The target is the bacterial RNA-binding protein KhpA.

Target sequence: MAQESDVAFLEYVVKALVDAPDDVKINRTVDEMGVLLTLSISPVDMGKVIGRSGNTAKAIRTLLRVVGMKNNARVNLKINEPEGGTRPERSATKSVDEAMEDLKI

Starting minibinder sequence: SARRVVRAIKRFFNKYLPSLRKALMREIVAAGLGPATGVEDDNPDVDAYVDALTPRQSDRIFDLIDDGGDSFRRRMVAIANQ

Predicted starting complex, target first:
């Protein structure tokens, strides 16, 4: 059924972004809001999935909702963040890597 | 990086959800955000398409998706169901 397309999309895209794909875990639950996908990843990869100003996570969430709407399901994404985000060192490293990528022409 | 994300999305849609690939490409073309020259929007070679994008183009594709809200999502589904 259509439910597996939402997990398959999220898993495919996230595993393509991270350095520790074996740590990617997706939990799918159904509640009063619809389908909820809860994503867990290695802390070292959090910045890669969230992106500059959260743009990567927002784009993934929007397209995930499109996949759900095509199959008549409301699909929501939650990214587990137990301590308020990435470690300070990782956040700084993430920003430098993204800044370098943004400056390439 | 933005290119990795666009590549992953395009690969998945290309392989598993071709109607959504078509819809996404139409939205990108309508916004004027596709590669500048030499690469067709329907190019099955995902790597050639993504490699032709500048980082700024990739960022603006994210902005299209992120900033579109319900209107963008409804247009994607409408096109995909044609």
């Amino acid at each position: 059924m259509a439910q597996e397309s939402d997990v398959a999309f999220l898993e495919y895209v996230v595993k393509a972004l991270v350095d520790a794909p074996d740590d990617v875990k997706i939990n799918r639950t159904v509640d009063e809001m619809g389908v909820l996908l809860t994503l867990s990843i290695s802390p070292v990869d959090m910045g890669k999935v969230i992106g500059r100003s959260g743009n990567t996570a927002k784009a993934i969430r929007t397209l995930l909702r499109v996949v759900g709407m095509k199959n008549n399901a409301r699909v929501n994404l939650k990214i587990n963040e137990p301590e308020g985000g990435t470690r300070p060192e990782r956040s700084a490293t993430k920003s430098v890597d993204e800044a370098m990528e943004d400056l390439k022409i | 990086s933005a290119r990795r994300v666009v590549r992953a999305i395009k690969r998945f849609f290309n392989k598993y959800l071709p109607s959504l690939r078509k819809a996404l490409m139409r939205e990108i073309v309508a916004a004027g955000l596709g590669p500048a020259t030499g690469v067709e929007d329907d190019n099955p070679d995902v790597d050639a398409y993504v490699d032709a994008l500048t980082p700024r183009q990739s960022d603006r594709i994210f902005d299209l998706i992120d900033d579109g809200g319900d209107s963008f999502r409804r247009r994607m589904v409408a096109i995909a169901n044609q």

Nothing here has been measured: every structure and every effect on binding is a model's prediction.

Q: Does predicted binding rise after the binder edit S1F?

A: No, it falls sharply. S1, in the loop at the binder's N-terminus, has no lasting contact with the target. With phenylalanine there, the model cannot place the binder reliably. No lost serine contact explains this, and the starting design remains the incumbent.

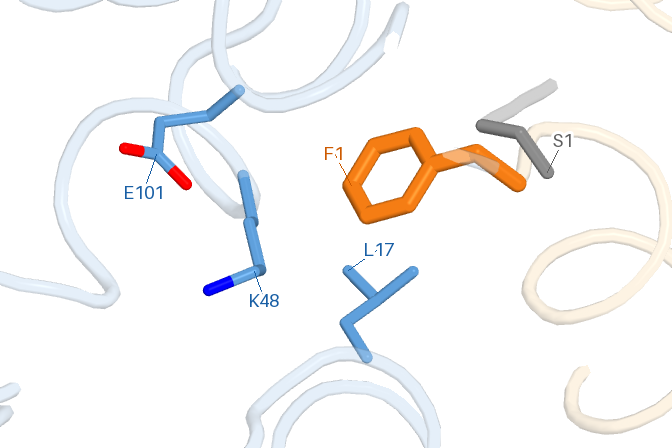
The S1F site with target L17, K48 and E101, showing the old side chain in gray, the new one in orange and target residues in blue. Each close-up shows one of several predicted models, with close polar atoms joined by dashes; the text counts only contacts that most of the models share.

Q: Would swapping the incumbent for the P55H variant improve binding?

A: No, a large setback is predicted. Binder P55, in helix 4, does not consistently touch the target, yet the histidine variant has no convincing bound arrangement. Proline restricts the backbone and may help set the start of this helix, though the contacts themselves offer no explanation.

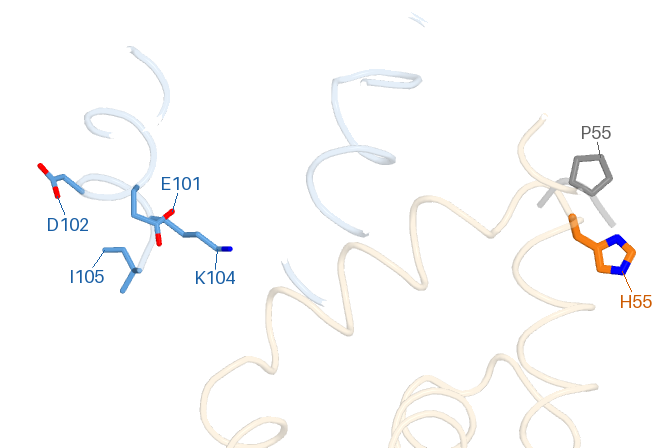
The P55H site with target E101, D102, K104 and I105.

Q: Is the F62L variant likely to gain or lose affinity for KhpA?

A: It is predicted to gain affinity. F62, in binder helix 4, rests against target A59. Leucine keeps that contact and also reaches target N55, while binder F13 picks up target L63. A smaller, branched hydrophobic side chain may fit this stretch of target helix better than a flat ring. F62L is carried forward in the new incumbent.

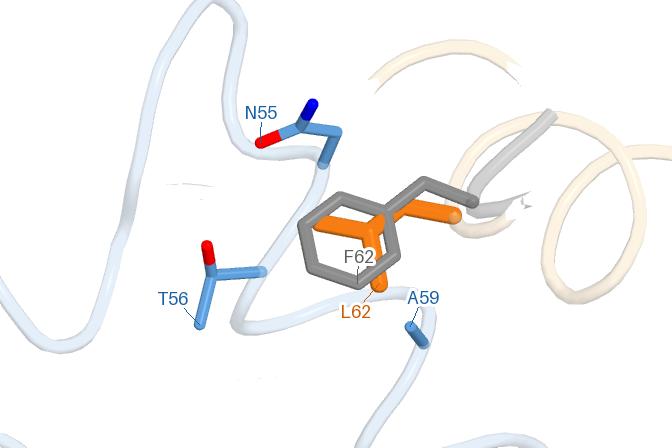
The F62L site with target N55, T56 and A59.

Q: Is F12L worth making in the binder?

A: Probably not, as binding is predicted to fall steeply. F12, in helix 1, lies against target A8, F9 and Y12, and with leucine the model finds no dependable complex. The exchange that helps at position 62 here removes a ring from between aromatic neighbors, which probably need its broad face for packing.

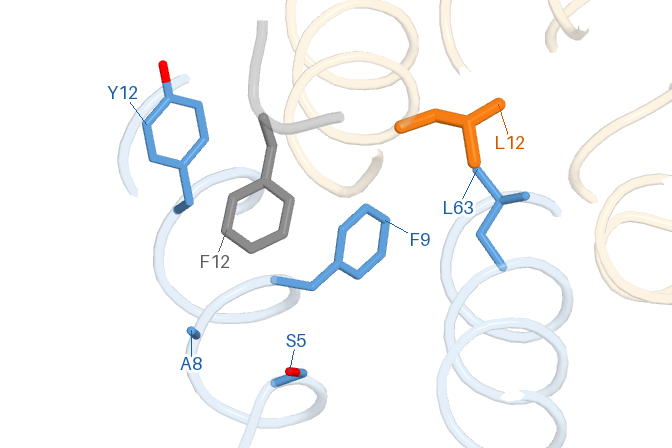
F12L laid onto the incumbent's pose, with target S5, A8, F9, Y12 and L63.

Q: Does modelled binding rise after D59Q?

A: No, it drops a long way. In the incumbent, D59 of helix 4 forms a salt bridge with target R52 and a hydrogen bond with target N55. Glutamine can still form hydrogen bonds but has no charge, and the variant's placement becomes uncertain. This suggests that an acidic partner for R52 matters.

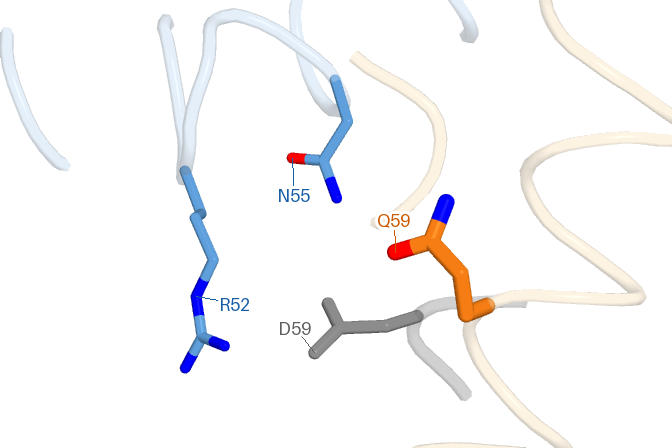
D59Q overlaid on the incumbent's pose, with target R52 and N55.

Q: Would the I65Q variant be an improvement on the incumbent?

A: No, it is a major setback in the prediction. I65, in binder helix 4, nestles against target A59, T62 and L63. The glutamine variant cannot be positioned with confidence. A likely reason is that burying a polar amide on this largely nonpolar patch costs it its hydrogen bonds to water and offers little in return.

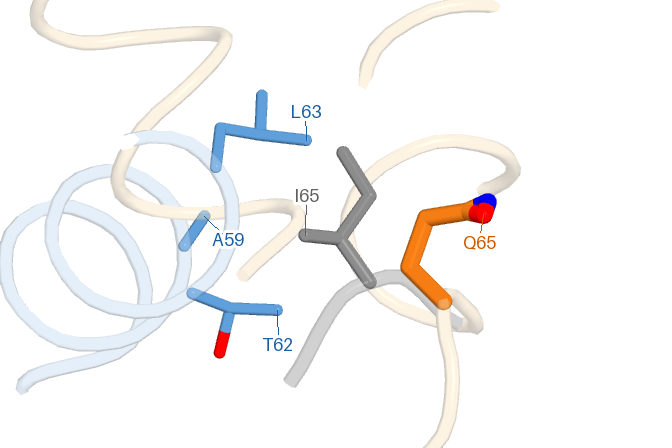
I65Q laid onto the incumbent's pose, with target A59, T62 and L63.

Q: Should we expect the R74W variant to gain or lose affinity?

A: Likely neither, since predicted affinity holds about level. R74, in binder helix 5, only grazes target M69, whereas tryptophan settles against it. Added packing at the edge of an interface does not always bring a benefit, and the edit is not kept.

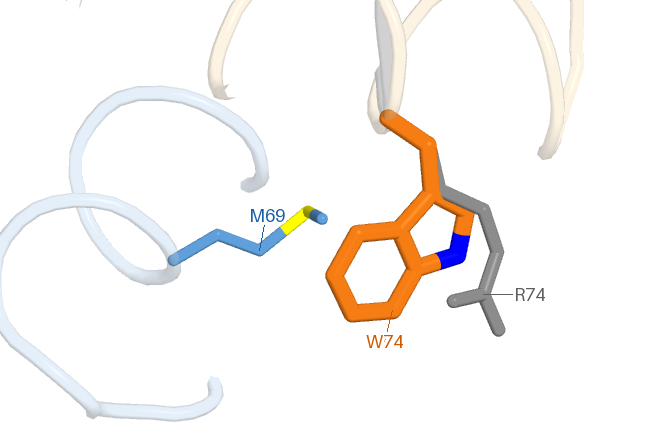
The R74W site with target M69.

Q: What about D66A for the binder: is it worth it?

A: Probably, yes. A large gain in binding is predicted. D66, in helix 4, leans on target K58 without forming a salt bridge, while alanine fits against target N55, K58 and A59. Nearby, binder D63 gains a salt bridge to target R52 and a hydrogen bond to N55, and binder I65 gains a backbone hydrogen bond with target T62.

The small, helix-friendly side chain plausibly lets the two helices sit closer and avoids burying a charge. The incumbent now carries F62L and D66A.

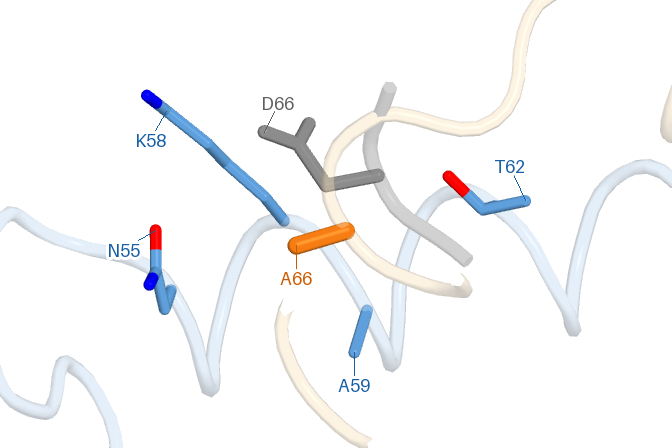
The D66A site with target N55, K58, A59 and T62.

Q: Does computed binding go up after L62Y?

A: No, it goes down sharply. Binder L62 touches target N55 and A59, and tyrosine leaves the model without a trustworthy binding mode. Phenylalanine did allow a bound pose, so the ring alone may not be the cause. The extra hydroxyl, or a tighter fit since D66A, could make tyrosine too hard to accommodate.

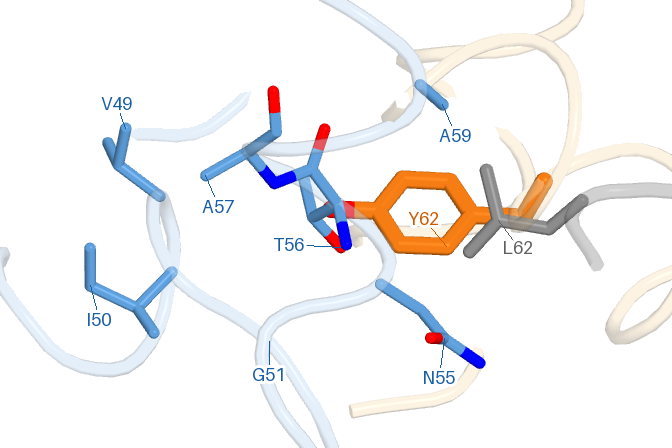
L62Y overlaid on the incumbent's pose, with target residues including V49, I50, N55, T56 and A59.

Q: Would replacing the incumbent with the I9L variant strengthen binding?

A: No, the model predicts a setback. I9, in binder helix 1, contacts target F9 and L63. Leucine retains these and adds target V13, and binder M76 also reaches target L63. The contacts do not explain the decline, though isoleucine's branching may simply match the surface better.

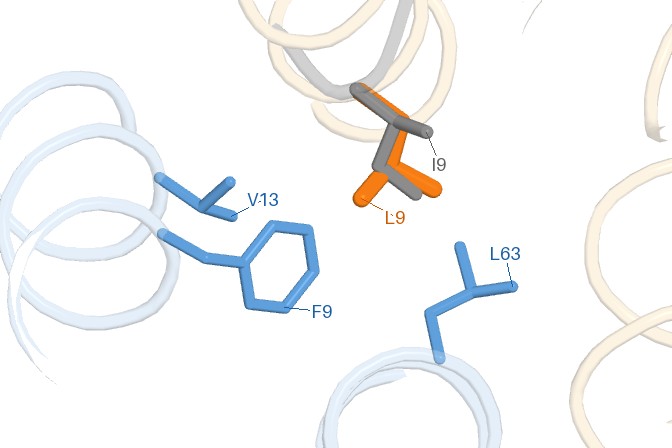
The I9L site with target F9, V13 and L63.

Q: Is affinity likely to be gained or lost with R11I?

A: A loss is predicted. R11, in binder helix 1, lies against target Y12, as does the isoleucine that replaces it. Elsewhere, binder M76 gains target L63, but binder D63 loses its salt bridge to target R52. That loss may contribute, and arginine's long chain and flat tip may also cover a tyrosine ring better.

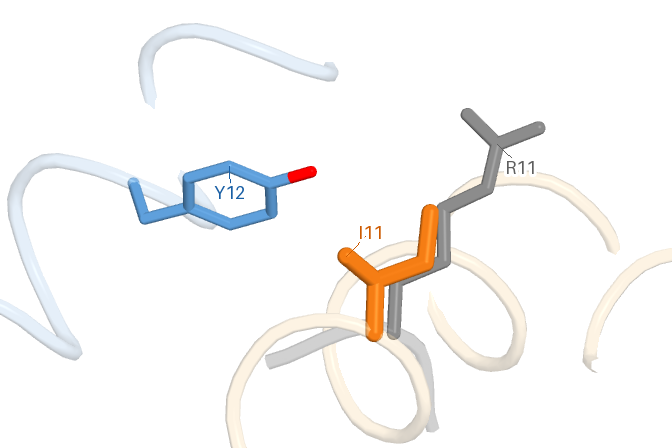
The R11I site with target Y12.

Q: Is A8K worth trying in the binder?

A: Probably not, because a severe drop in binding is predicted. Binder A8, in helix 1, sits against target V13, and with lysine no well-defined complex emerges. A space suited to a methyl group probably cannot take a long, charged side chain.

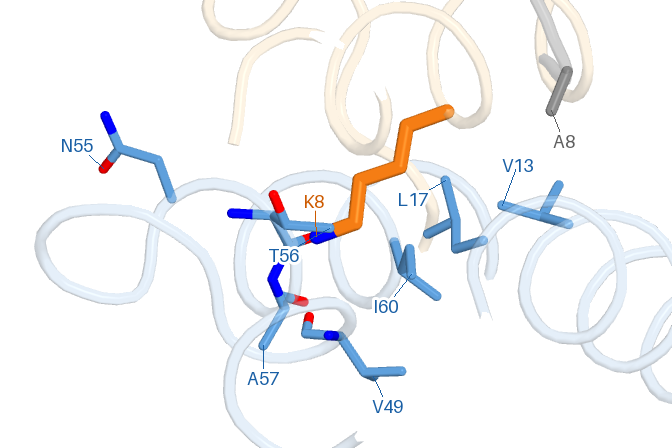
Binder A8K laid onto the incumbent's pose, with target residues including V13, L17, T56 and I60.

Q: Does binding rise in the model after A66L?

A: No, it falls heavily. Leucine at binder position 66 still touches target N55 and K58 but gives up alanine's contact with A59. The salt bridge from binder D63 to target R52 disappears, as does the backbone hydrogen bond between binder I65 and target T62. Alanine outperforms both charged aspartate and hydrophobic leucine, which points to small size as the requirement.

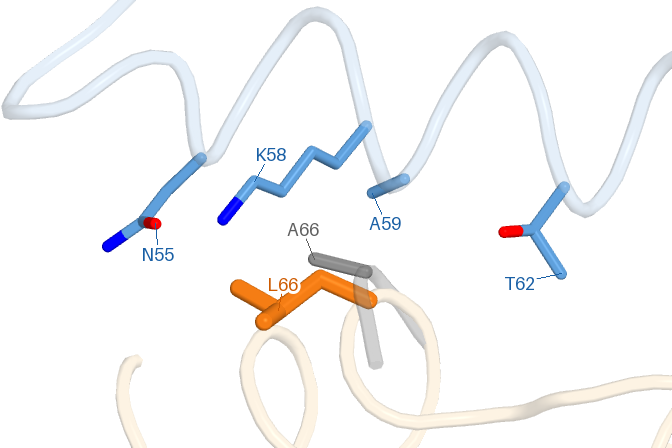
The A66L site with target N55, K58, A59 and T62.

Q: Would trading the incumbent for the F12W variant improve matters?

A: No, predicted binding takes a step back. Tryptophan meets target A8, F9 and Y12, just as binder F12 does. Unlike leucine, it preserves a bound pose, so the site appears to favor an aromatic side chain, with phenylalanine probably the closer match in shape.

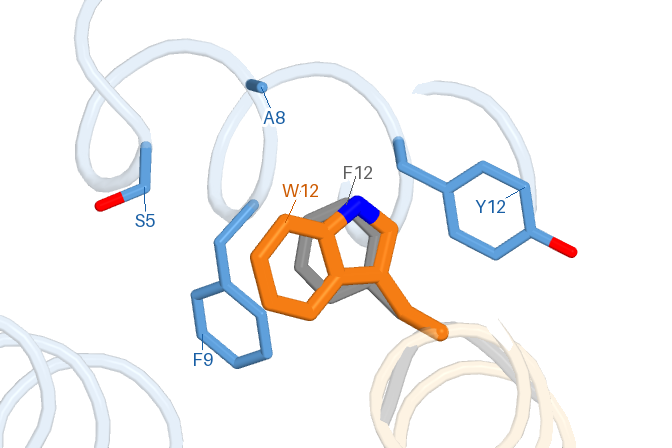
The F12W site with target S5, A8, F9 and Y12.

Q: Does the A80R variant stand to gain or lose affinity?

A: It is expected to lose affinity. A80, near the end of binder helix 5, rests on target K70, whereas arginine holds no stable contact. Binder V77 gains target V66, but the salt bridge between binder D63 and target R52 is lost. A positive side chain beside a lysine may turn away, giving up the packing that alanine supplies.

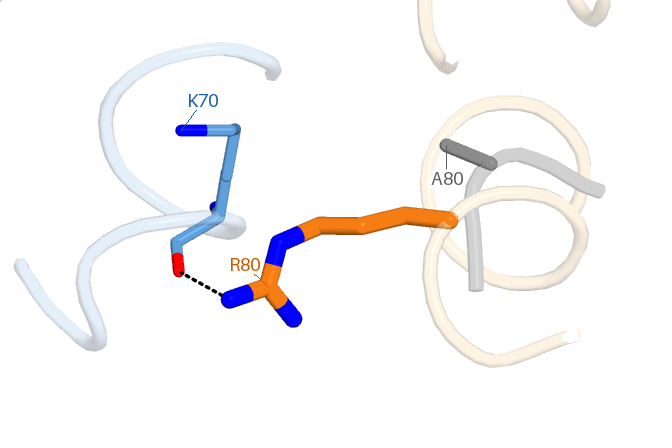
The A80R site with target K70.

Q: Suppose we consider K10L for the binder. Is it worth it?

A: Probably, yes, as binding is predicted to improve. Neither lysine nor leucine at this helix 1 position keeps up any contact with the target, so the contacts do not account for the gain. Leucine might steady the binder's own fold, but that is conjecture. K10L joins F62L and D66A in the incumbent.

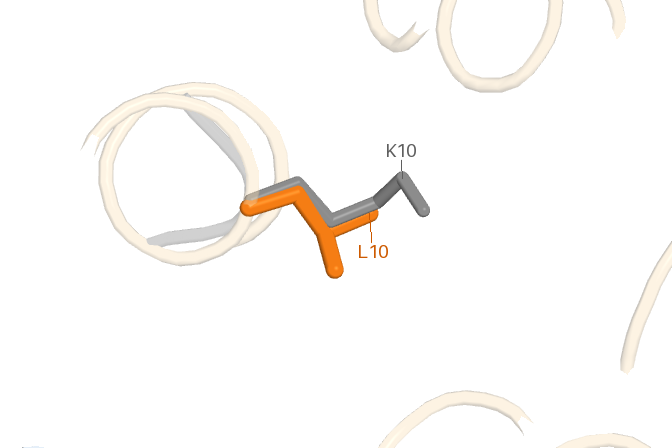
The K10L site, with no target residue near enough to be drawn.

Q: Does predicted binding increase after R73E?

A: No, it stays about flat. R73, in binder helix 5, lies across target T62, R65, V66 and M69, with its charge close to the like charge of R65. Glutamate keeps the packing and forms a salt bridge with R65. Water may screen these charges enough that reversing one matters little. The incumbent keeps R73.

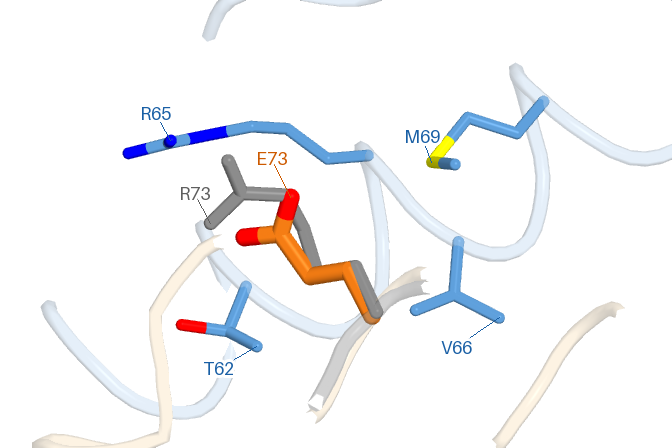
The R73E site with target T62, R65, V66 and M69.

Q: Would the M76W variant serve better than the incumbent?

A: No, the computed setback is large. M76, in binder helix 5, contacts target V66, and tryptophan adds target L63. Target K70 also gains packing from binder L17 and a backbone hydrogen bond with binder A80. However, binder L20 loses target V67, and binder I65 no longer packs against target T62. The bulky ring seems to make room for itself at the expense of its neighbors' fit.

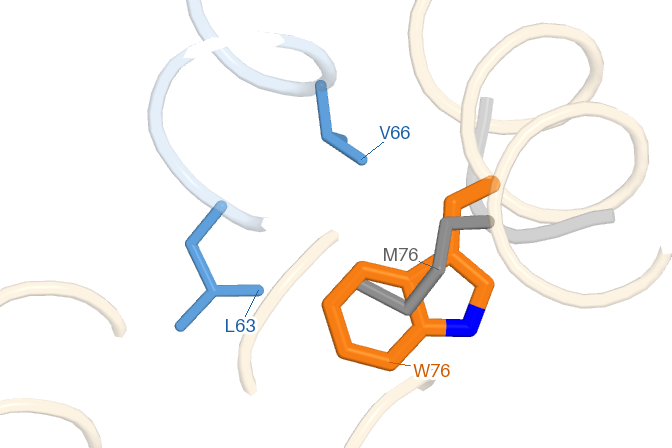
The M76W site with target L63 and V66.

Q: Is R73I likely to raise or lower affinity?

A: Likely neither, with little change predicted. Isoleucine covers target T62, R65, V66 and M69 as arginine does, and binder D70 gains a salt bridge to target R65. Positive, negative and nonpolar side chains all fare alike here, suggesting that charge is not decisive. The edit is not carried forward.

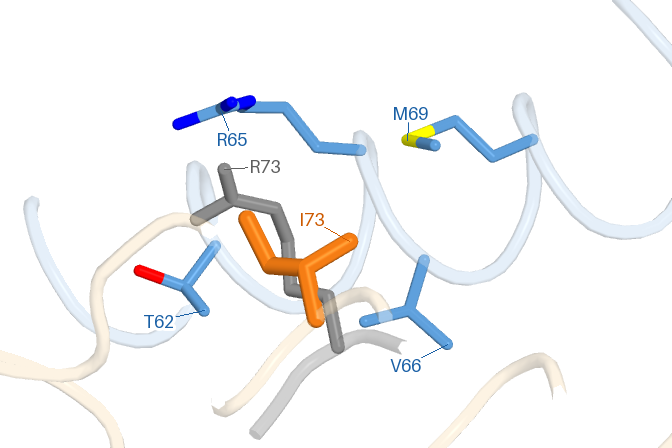
The R73I site with target T62, R65, V66 and M69.

The best design overall carries K10L, F62L and D66A. It is predicted to bind far better than the start, and its interface is modelled with confidence.

Final sequence: SARRVVRAILRFFNKYLPSLRKALMREIVAAGLGPATGVEDDNPDVDAYVDALTPRQSDRILDLIADGGDSFRRRMVAIANQ

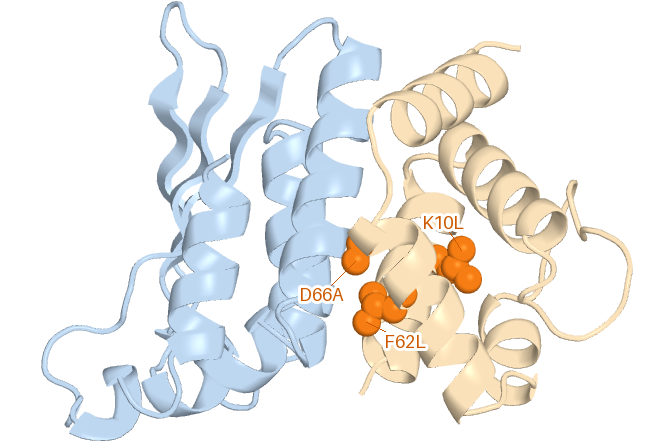
The whole final complex, with the target in pale blue, the binder in pale orange and the side chains that differ from the start as orange spheres.

Against KhpA, the predictions favor closely fitted, mostly hydrophobic packing on the target's helices. On binder helix 1, that means a small A8 against target V13, isoleucine at position 9 against target F9 and L63, and arginine at position 11 along target Y12. Binder position 12 does best with phenylalanine beside the target's aromatic rings, and leucine is preferred to lysine at position 10 despite lying outside the interface.

On binder helix 4, the predictions favor leucine over an aromatic ring at position 62, a hydrophobic I65 and a very small residue at position 66, all gathered around target A59. They also favor an acidic partner for target R52 and N55, a role played by binder D59 earlier and by D63 in the final design. Binder L20, M76, V77 and A80 cover the target surface from V66 to K70, while binder positions 73 and 74 tolerate the replacements tried without benefiting from them.

The predictions argue against added bulk at binder positions 8, 62, 66 and 76, a polar side chain at 65, and a long positive one at 80 beside target K70. They also warn against assuming that positions without steady contacts, such as binder S1 and P55, are free to change. In these models, a side chain that fits its space and preserves its neighbors' contacts tends to count for more than one that simply touches more of the target.